# Minibinder designs against a Salipaludibacillus thioredoxin family protein

The target is a thioredoxin family protein from Salipaludibacillus.

Target sequence: MITLKHNGELNTERIKWIYLYTPLCGTCQLARSFIELAEKAYGESFIYELDLNYFKNGAQLWGIESVPCLVKIAEGKPIKKLYAFESVSTVFEFISTH

Starting minibinder: QNSDEDFKEVAIVILLEAFLEFSRRLNLSDERSRRKLRRMLKALRRIEEAIESDGGREFRKMSPREFREYVSNSFREYLQ

In silico complex, binder last:
Amino acid sequence: MITLKHNGELNTERIKWIYLYTPLCGTCQLARSFIELAEKAYGESFIYELDLNYFKNGAQLWGIESVPCLVKIAEGKPIKKLYAFESVSTVFEFISTH
Amino acid sequence: QNSDEDFKEVAIVILLEAFLEFSRRLNLSDERSRRKLRRMLKALRRIEEAIESDGGREFRKMSPREFREYVSNSFREYLQ
């Protein structure tokens, strides 16, 4: 994944995938590993990761309910969200079908 | 334990790479192709589950090349 800086630019016109997490999130490390395995299969890093603590206003506007969360961006807007990181296949299917 | 995790990661990446190779052959504007994709996704989930479970013993006997051929053959069957 590509790490956004704490006050980094969020360009929703170029960014199509955002992974939201917090350092205190017990399941976020497993979700990260699933995403990274999916990216390895694609052969590139294209998902941006962002600590929710530096995105609280944006997260509220996007209706982010919890972390971990993987968000699909289209036309500058969140169009789909994944909260249940059940397996690598779950993450891979979400990425490949949206 | 470390060798078990290394096996699972390698097998999962091979599985996903093979899936991408075969899914690129599908025209998703076609309903028949969308049905094939759904069947391939079910196979993907089944094989991943087997890698994670004790059933992965058969896969551990395979070389990475042999495992790639196995999963490729599985996906190829859904393209018929």

All structures and binding outcomes here come from computational prediction, and none is a measurement.

## Helix 1 opposite the target's K40, A41 and F92

The first design makes the replacement V13I in helix 1 of the binder, and predicted affinity falls. V13 rests against the target's K40, whereas with isoleucine the binder cannot be placed on the target with confidence. Both side chains are hydrophobic and branched near the backbone, so the result may mean that there is little room here for an extra carbon. The starting sequence remains the best design so far.

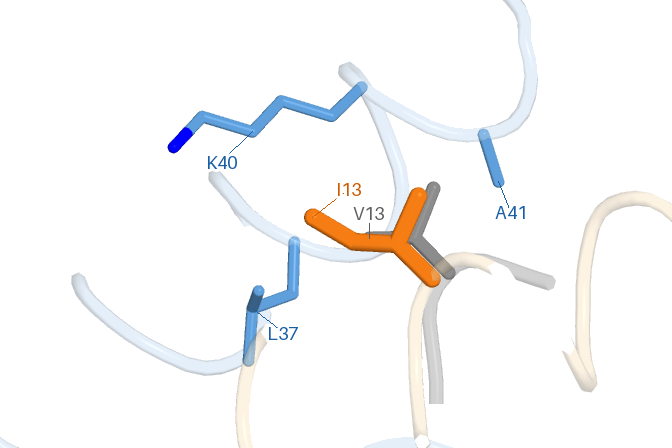
V13I near the target's L37, K40 and A41, with the old side chain in gray, the new one in orange and target residues in blue. Throughout, dashed lines are the polar contacts of just the one model drawn; the text goes by what most predictions agree on, which may be fewer bonds.

E17Q, one turn further along the helix, is expected to help. Glutamate and glutamine both lie against the target's A41, so the contacts at this position do not explain the gain. The replacement keeps the shape of the side chain and removes its charge, and a neutral amide may be easier to shield from water beside a small nonpolar residue. E17Q is carried forward.

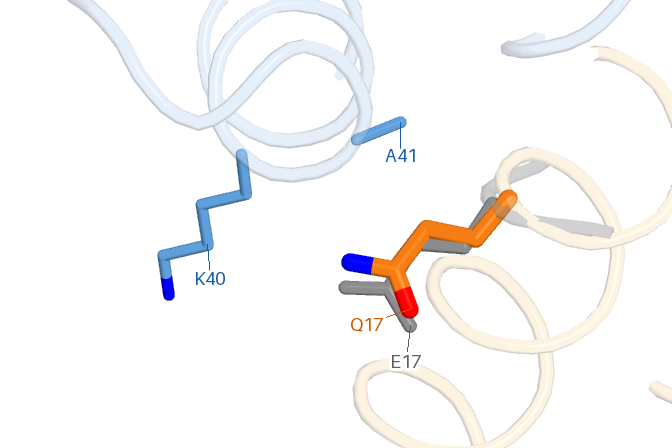
E17Q beside the target's K40 and A41.

For L16M+Q17R, the predicted effect is negative. The binder's L16 touches the target's A41 and F92, and methionine keeps those contacts while also reaching V88 and S89. Arginine at 17 stays against A41 and adds a hydrogen bond to the backbone of the target's K40. The added contacts may come at a price, since both new side chains are flexible and arginine brings a positive charge close to a lysine. The loss cannot be assigned to either replacement, and neither is kept.

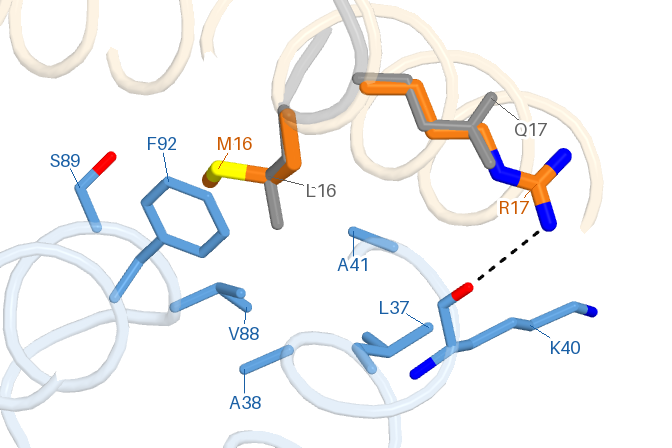
L16M+Q17R, with the target's K40, A41, V88, S89 and F92 among the residues drawn.

L20M leaves predicted affinity about where it was. In the best design so far, L20 sits against the target's aromatic Y42 and F92. Methionine touches both and extends to A41 as well. Either hydrophobic side chain seems able to cover these rings, and with no clear advantage from the longer reach, leucine stays.

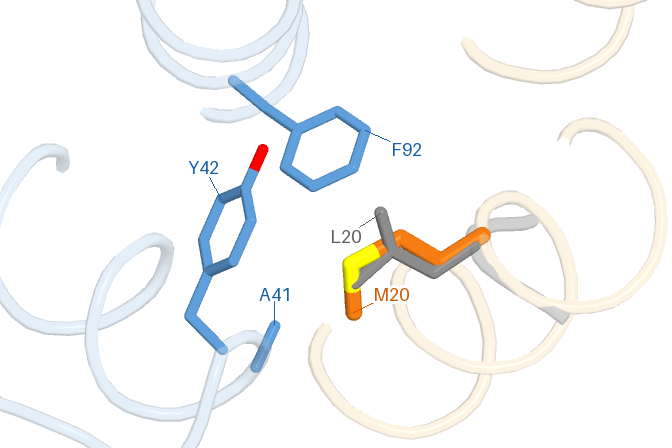
L20M with the target's A41, Y42 and F92.

With L16A, predicted affinity falls sharply. Leucine spans the space between the target's A41 and F92, and the alanine design has no dependable binding position. A lone methyl group probably leaves a gap in the middle of the hydrophobic contact, so the binder keeps L16.

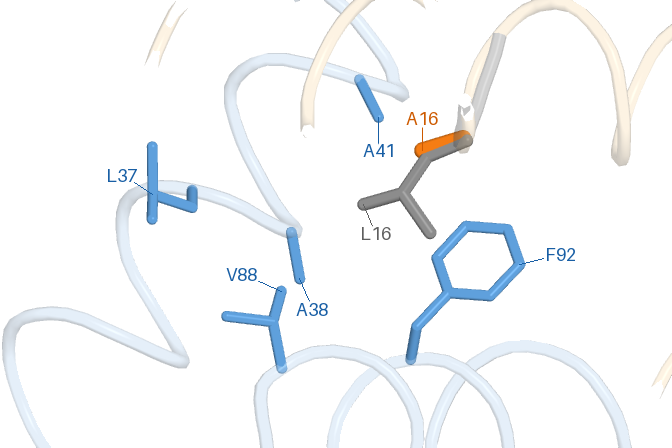
L16A laid onto the earlier design's pose, near the target's L37, A41, V88 and F92.

## Contacts around the target's V88, S89 and E93

V13M+E48H changes both binder helices and is expected to hurt badly. Before the change, V13 touches the target's K40. E48, in helix 2, lies against the target's V88 and S89, hydrogen bonding to the backbone of both and to the S89 side chain. Afterwards the arrangement of the complex is uncertain. Backbone NH groups at the start of a helix are good partners for a carboxylate, which a histidine ring would imitate poorly. Methionine may also crowd position 13, as isoleucine seemed to, so either replacement could be responsible. Both are dropped.

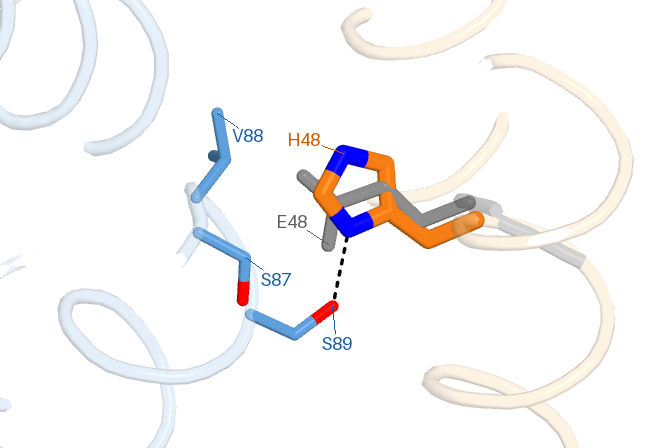
E48H next to the target's S87, V88 and S89.

The predicted effect of I12T, in helix 1, is strongly negative. Threonine still touches the target's V88, as isoleucine does, so the pattern of contacts alone does not account for the loss. Threonine is smaller, however, and presents a hydroxyl to a valine side chain that cannot hydrogen bond with it. The position probably depends on nonpolar surface, and I12 is retained.

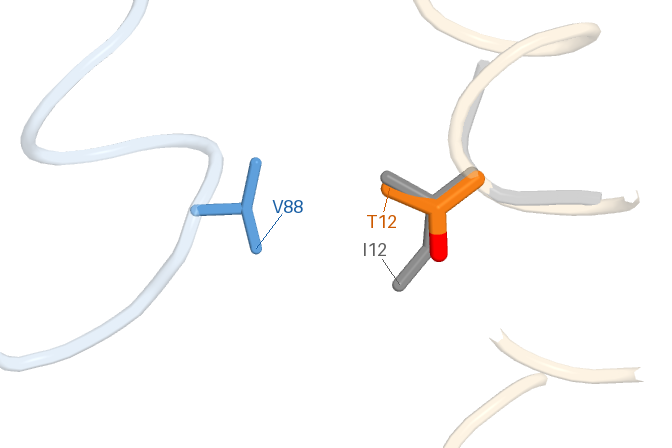
I12T against the target's V88.

Predicted affinity falls steeply with L16M+R45L. The binder's L16 had contacted the target's A41 and F92, and R45 in helix 2 had formed a salt bridge with the target's E93. The new design yields no trustworthy model of the complex. Leucine cannot pair with a carboxylate, and L16M did allow a defined complex when combined with Q17R, so suspicion falls on the missing salt bridge. R45L is not tested alone, which leaves this an inference. The pair is set aside.

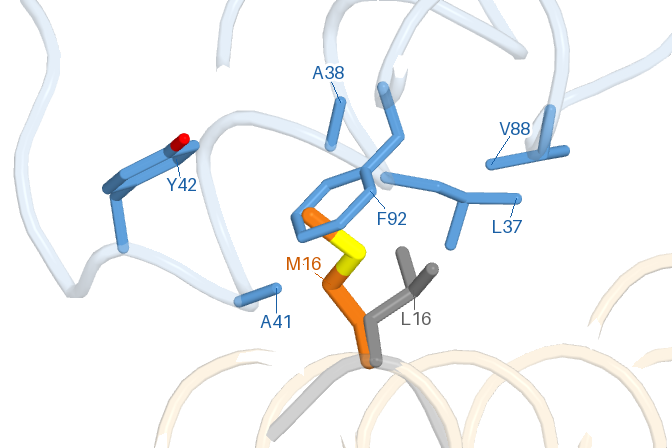
L16M laid onto the earlier design's pose, with the target's A41, Y42, V88 and F92 nearby.

With L41M, also in helix 2, predicted affinity rises. Leucine and methionine both lean on the target's E93, and no new partner appears at this position to explain the improvement. An unbranched, flexible side chain may simply settle more comfortably along the carbon stem of the glutamate. The best design so far now carries E17Q+L41M.

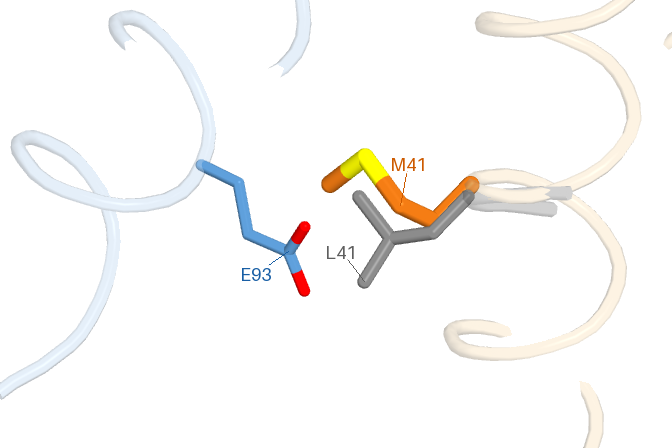
L41M beside the target's E93.

## The binder face covering the target's V88 and F92

I12A is expected to hurt a great deal. Isoleucine covers the target's V88, and with alanine in its place the binder finds no convincing position. Alanine adds no polar group, so this result, taken with I12T, suggests that the amount of hydrophobic bulk matters at position 12. The replacement is not adopted.

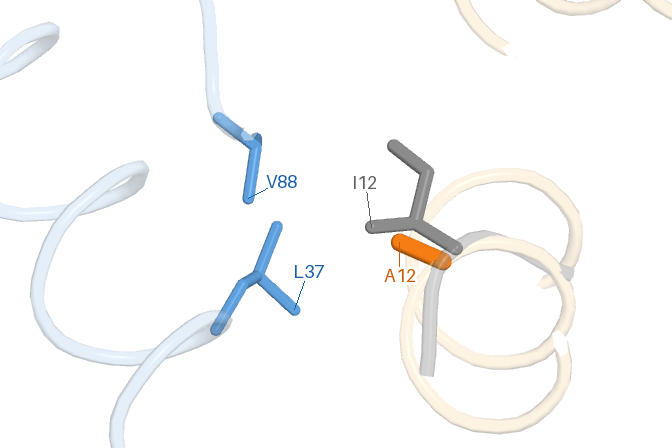
I12A laid onto the earlier design's pose, near the target's L37 and V88.

I12Y+L20S has a large negative predicted effect. The binder's I12 had met the target's V88, and L20 had met A41, Y42 and F92, but the altered binder cannot be docked reliably. Tyrosine may be too large for a space that suits isoleucine. Serine is short and polar, and would give up the coverage of aromatic rings that both leucine and methionine provide. These possible costs cannot be separated, and both original residues stay.

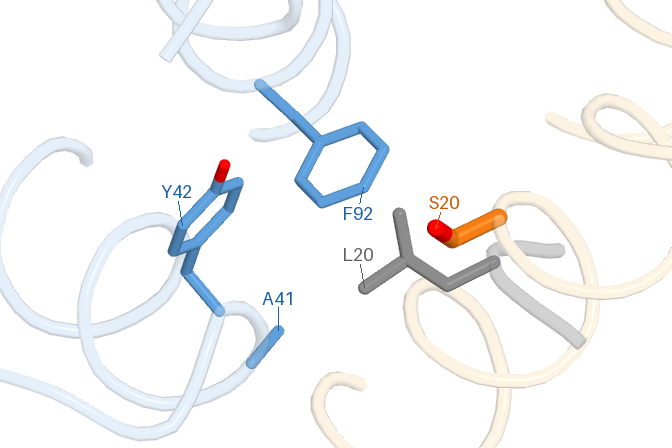
L20S with the target's A41, Y42 and F92.

F19H, in helix 1, makes predicted affinity fall a long way. The binder's phenylalanine lies against the target's F92, while the histidine design has no well-defined pose. Histidine is also aromatic, but its ring is smaller and contains nitrogens that favor water or hydrogen bonding partners. The contact seems to call for a large nonpolar ring, and F19 remains.

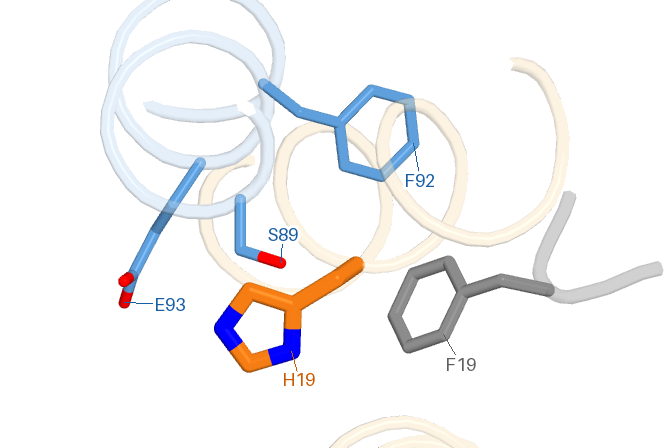
F19H laid onto the earlier design's pose, beside the target's S89, F92 and E93.

L44A+E48D shortens two side chains in helix 2, and it is expected to hurt severely. L44 had rested on the target's F92, and E48 had touched V88 and hydrogen bonded to S89 and the V88–S89 backbone. With both replaced, the prediction no longer settles on a binding mode. Alanine would leave part of F92 uncovered, and aspartate, although it keeps the charge, may fall short of the backbone that glutamate reaches. Either could explain the result, and neither goes forward.

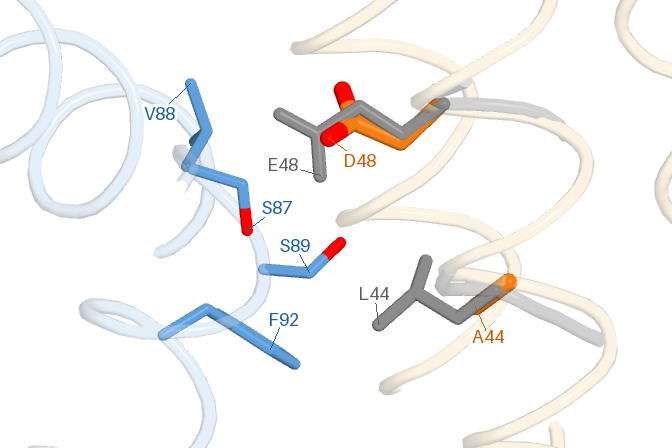
L44A+E48D laid onto the earlier design's pose, with the target's S87, V88, S89 and F92.

## Across the site, from the target's A41 to E93

For Q17M, the predicted effect is negative and large. The binder's glutamine touches the target's A41, but methionine leaves the placement of the binder in doubt. Since the two side chains are similar in length, the polar tip of glutamine may be what matters, perhaps because it remains partly in water. Facing an alanine evidently does not guarantee that a hydrophobic residue will suit. Q17 is kept.

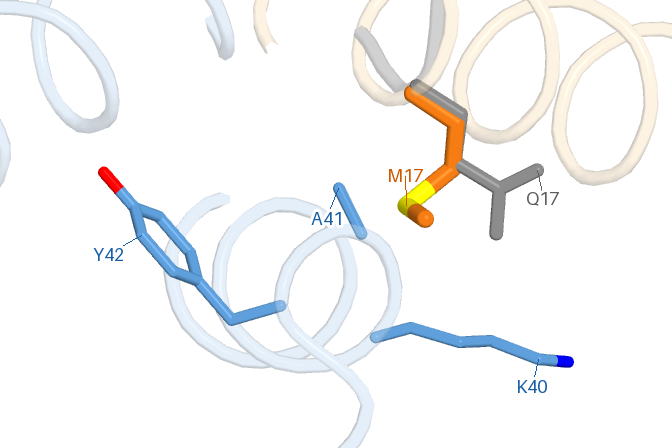
Q17M laid onto the earlier design's pose, near the target's K40, A41 and Y42.

Predicted affinity falls with F19L. Phenylalanine contacts the target's F92, whereas leucine meets the target's L37 in a complex where the binder sits differently. The new contact therefore belongs to another pose and is no addition to the existing interface. Together with F19H, this suggests that both the ring and its nonpolar character help to hold the binder over F92. Phenylalanine stays.

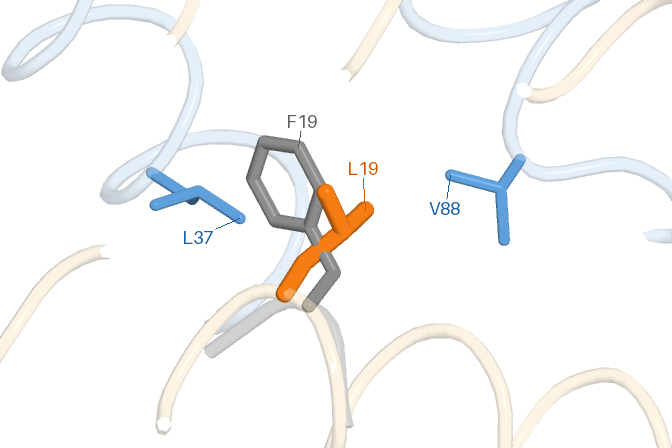
F19L with the target's L37 and V88, showing the old binder laid onto the new pose.

E48R is expected to hurt heavily. Glutamate accepts hydrogen bonds from the target's V88–S89 backbone and also bonds to the S89 side chain, and the arginine design gives no credible complex. Arginine is longer, positively charged and a hydrogen bond donor, so it is a poor match for backbone NH groups. This design isolates position 48 and supports the idea that its carboxylate anchors helix 2, which may also bear on the earlier pairs containing E48H and E48D. The binder retains E48.

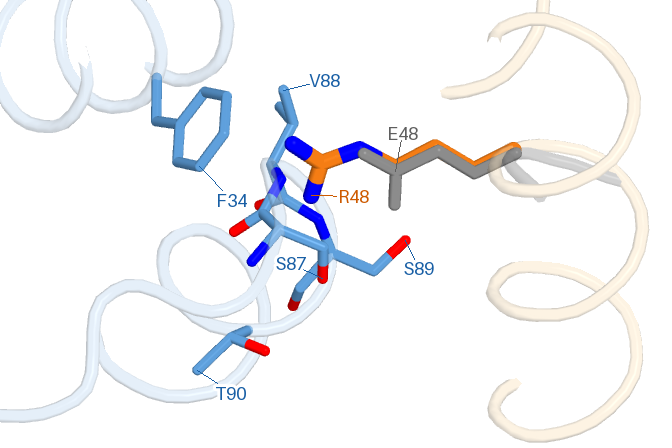
E48R laid onto the earlier design's pose, with the target's F34, S87, V88, S89 and T90.

With Q17Y, predicted affinity falls markedly. In place of glutamine's contact with the target's A41, there is no reliably modelled interface to inspect. A rigid ring may be hard to accommodate here, and tyrosine, like methionine, is much more hydrophobic than glutamine. Of the residues tried at 17, the neutral amide fares best, and it stays.

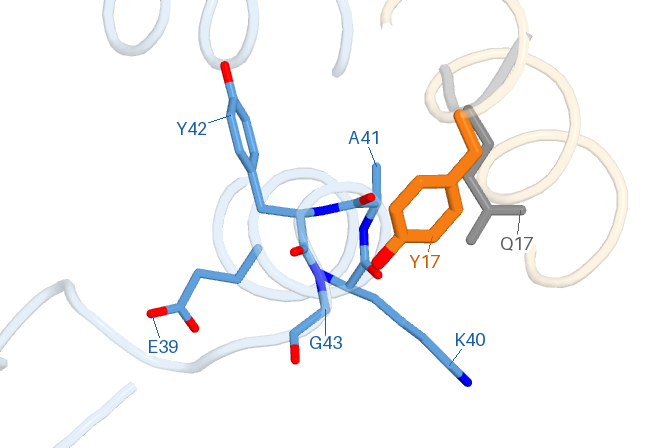
Q17Y laid onto the earlier design's pose, near the target's K40, A41 and Y42.

The predicted effect of L16I+R45K is positive. Isoleucine at 16 keeps leucine's contacts with the target's A41 and F92, and lysine at 45 keeps the salt bridge to the target's E93. The differences appear elsewhere in the binder. V13 now reaches the target's A41, and M41 reaches F92. E48 gains a hydrogen bond to the target's S87 and no longer lies against V88, although it still bonds to that residue's backbone. The two conservative replacements may let the helices seat a little differently, but neither can be credited alone. Both are carried forward.

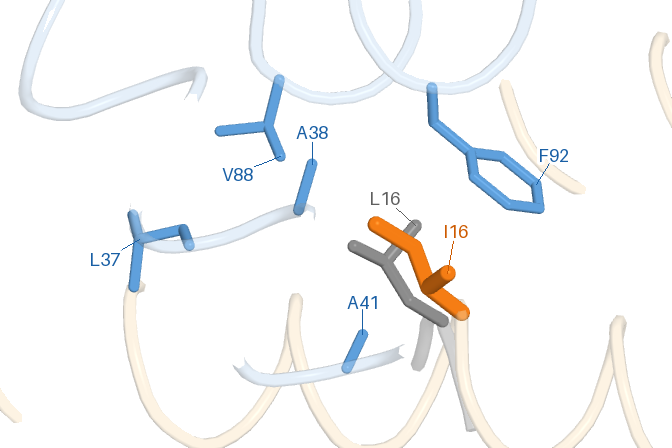
L16I among the target's L37, A38, A41, V88 and F92.

## What the target wants from a binder

The best design overall carries L16I+E17Q+L41M+R45K. Its predicted affinity is far above that of the starting sequence, and its interface is modelled with confidence.

Final sequence: QNSDEDFKEVAIVILIQAFLEFSRRLNLSDERSRRKLRRMMKALKRIEEAIESDGGREFRKMSPREFREYVSNSFREYLQ

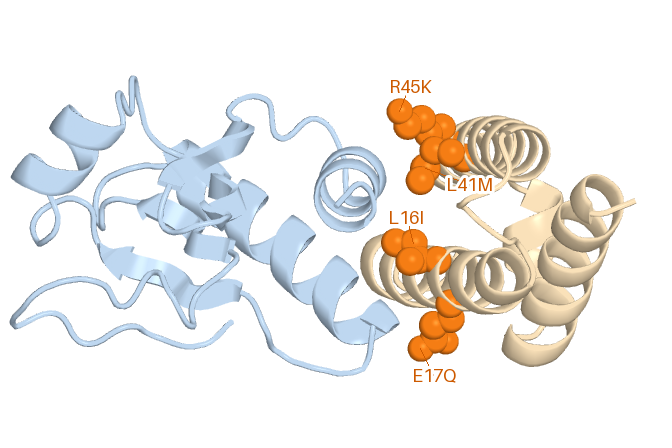
The whole final complex, with the target in pale blue, the binder in pale orange and the side chains that differ from the start as orange spheres.

The predictions favor a hydrophobic face built around the target's F92, which is contacted by the binder's I16, F19, L20, M41 and L44. Position 16 suits leucine or isoleucine, and position 19 does best with phenylalanine. Leucine and methionine serve about equally at 20, while methionine is preferred to leucine at 41. Beside this cluster, the favored residues are isoleucine at 12, over the target's V88, and valine at 13, against the target's K40 and A41. The binder's E9 also touches the target's L37, but it is never varied.

Among the polar positions, the predictions favor glutamate at 48, hydrogen bonded to the target's S87–S89 segment, and neutral glutamine at 17, beside the target's A41. They also point to lysine or arginine at 45, paired with the target's E93, although that position changes only in combination with another.

The predictions argue against smaller or polar residues at 12 and 19, alanine at 16, extra bulk at 13, methionine or tyrosine at 17, and charge reversal at 48. Serine at 20, alanine at 44 and leucine at 45 also look unfavorable, on the weaker evidence of paired replacements. Extra contacts alone do not reliably raise predicted affinity. The gains here come from modest replacements that keep the hydrophobic face filled and the polar anchors in place.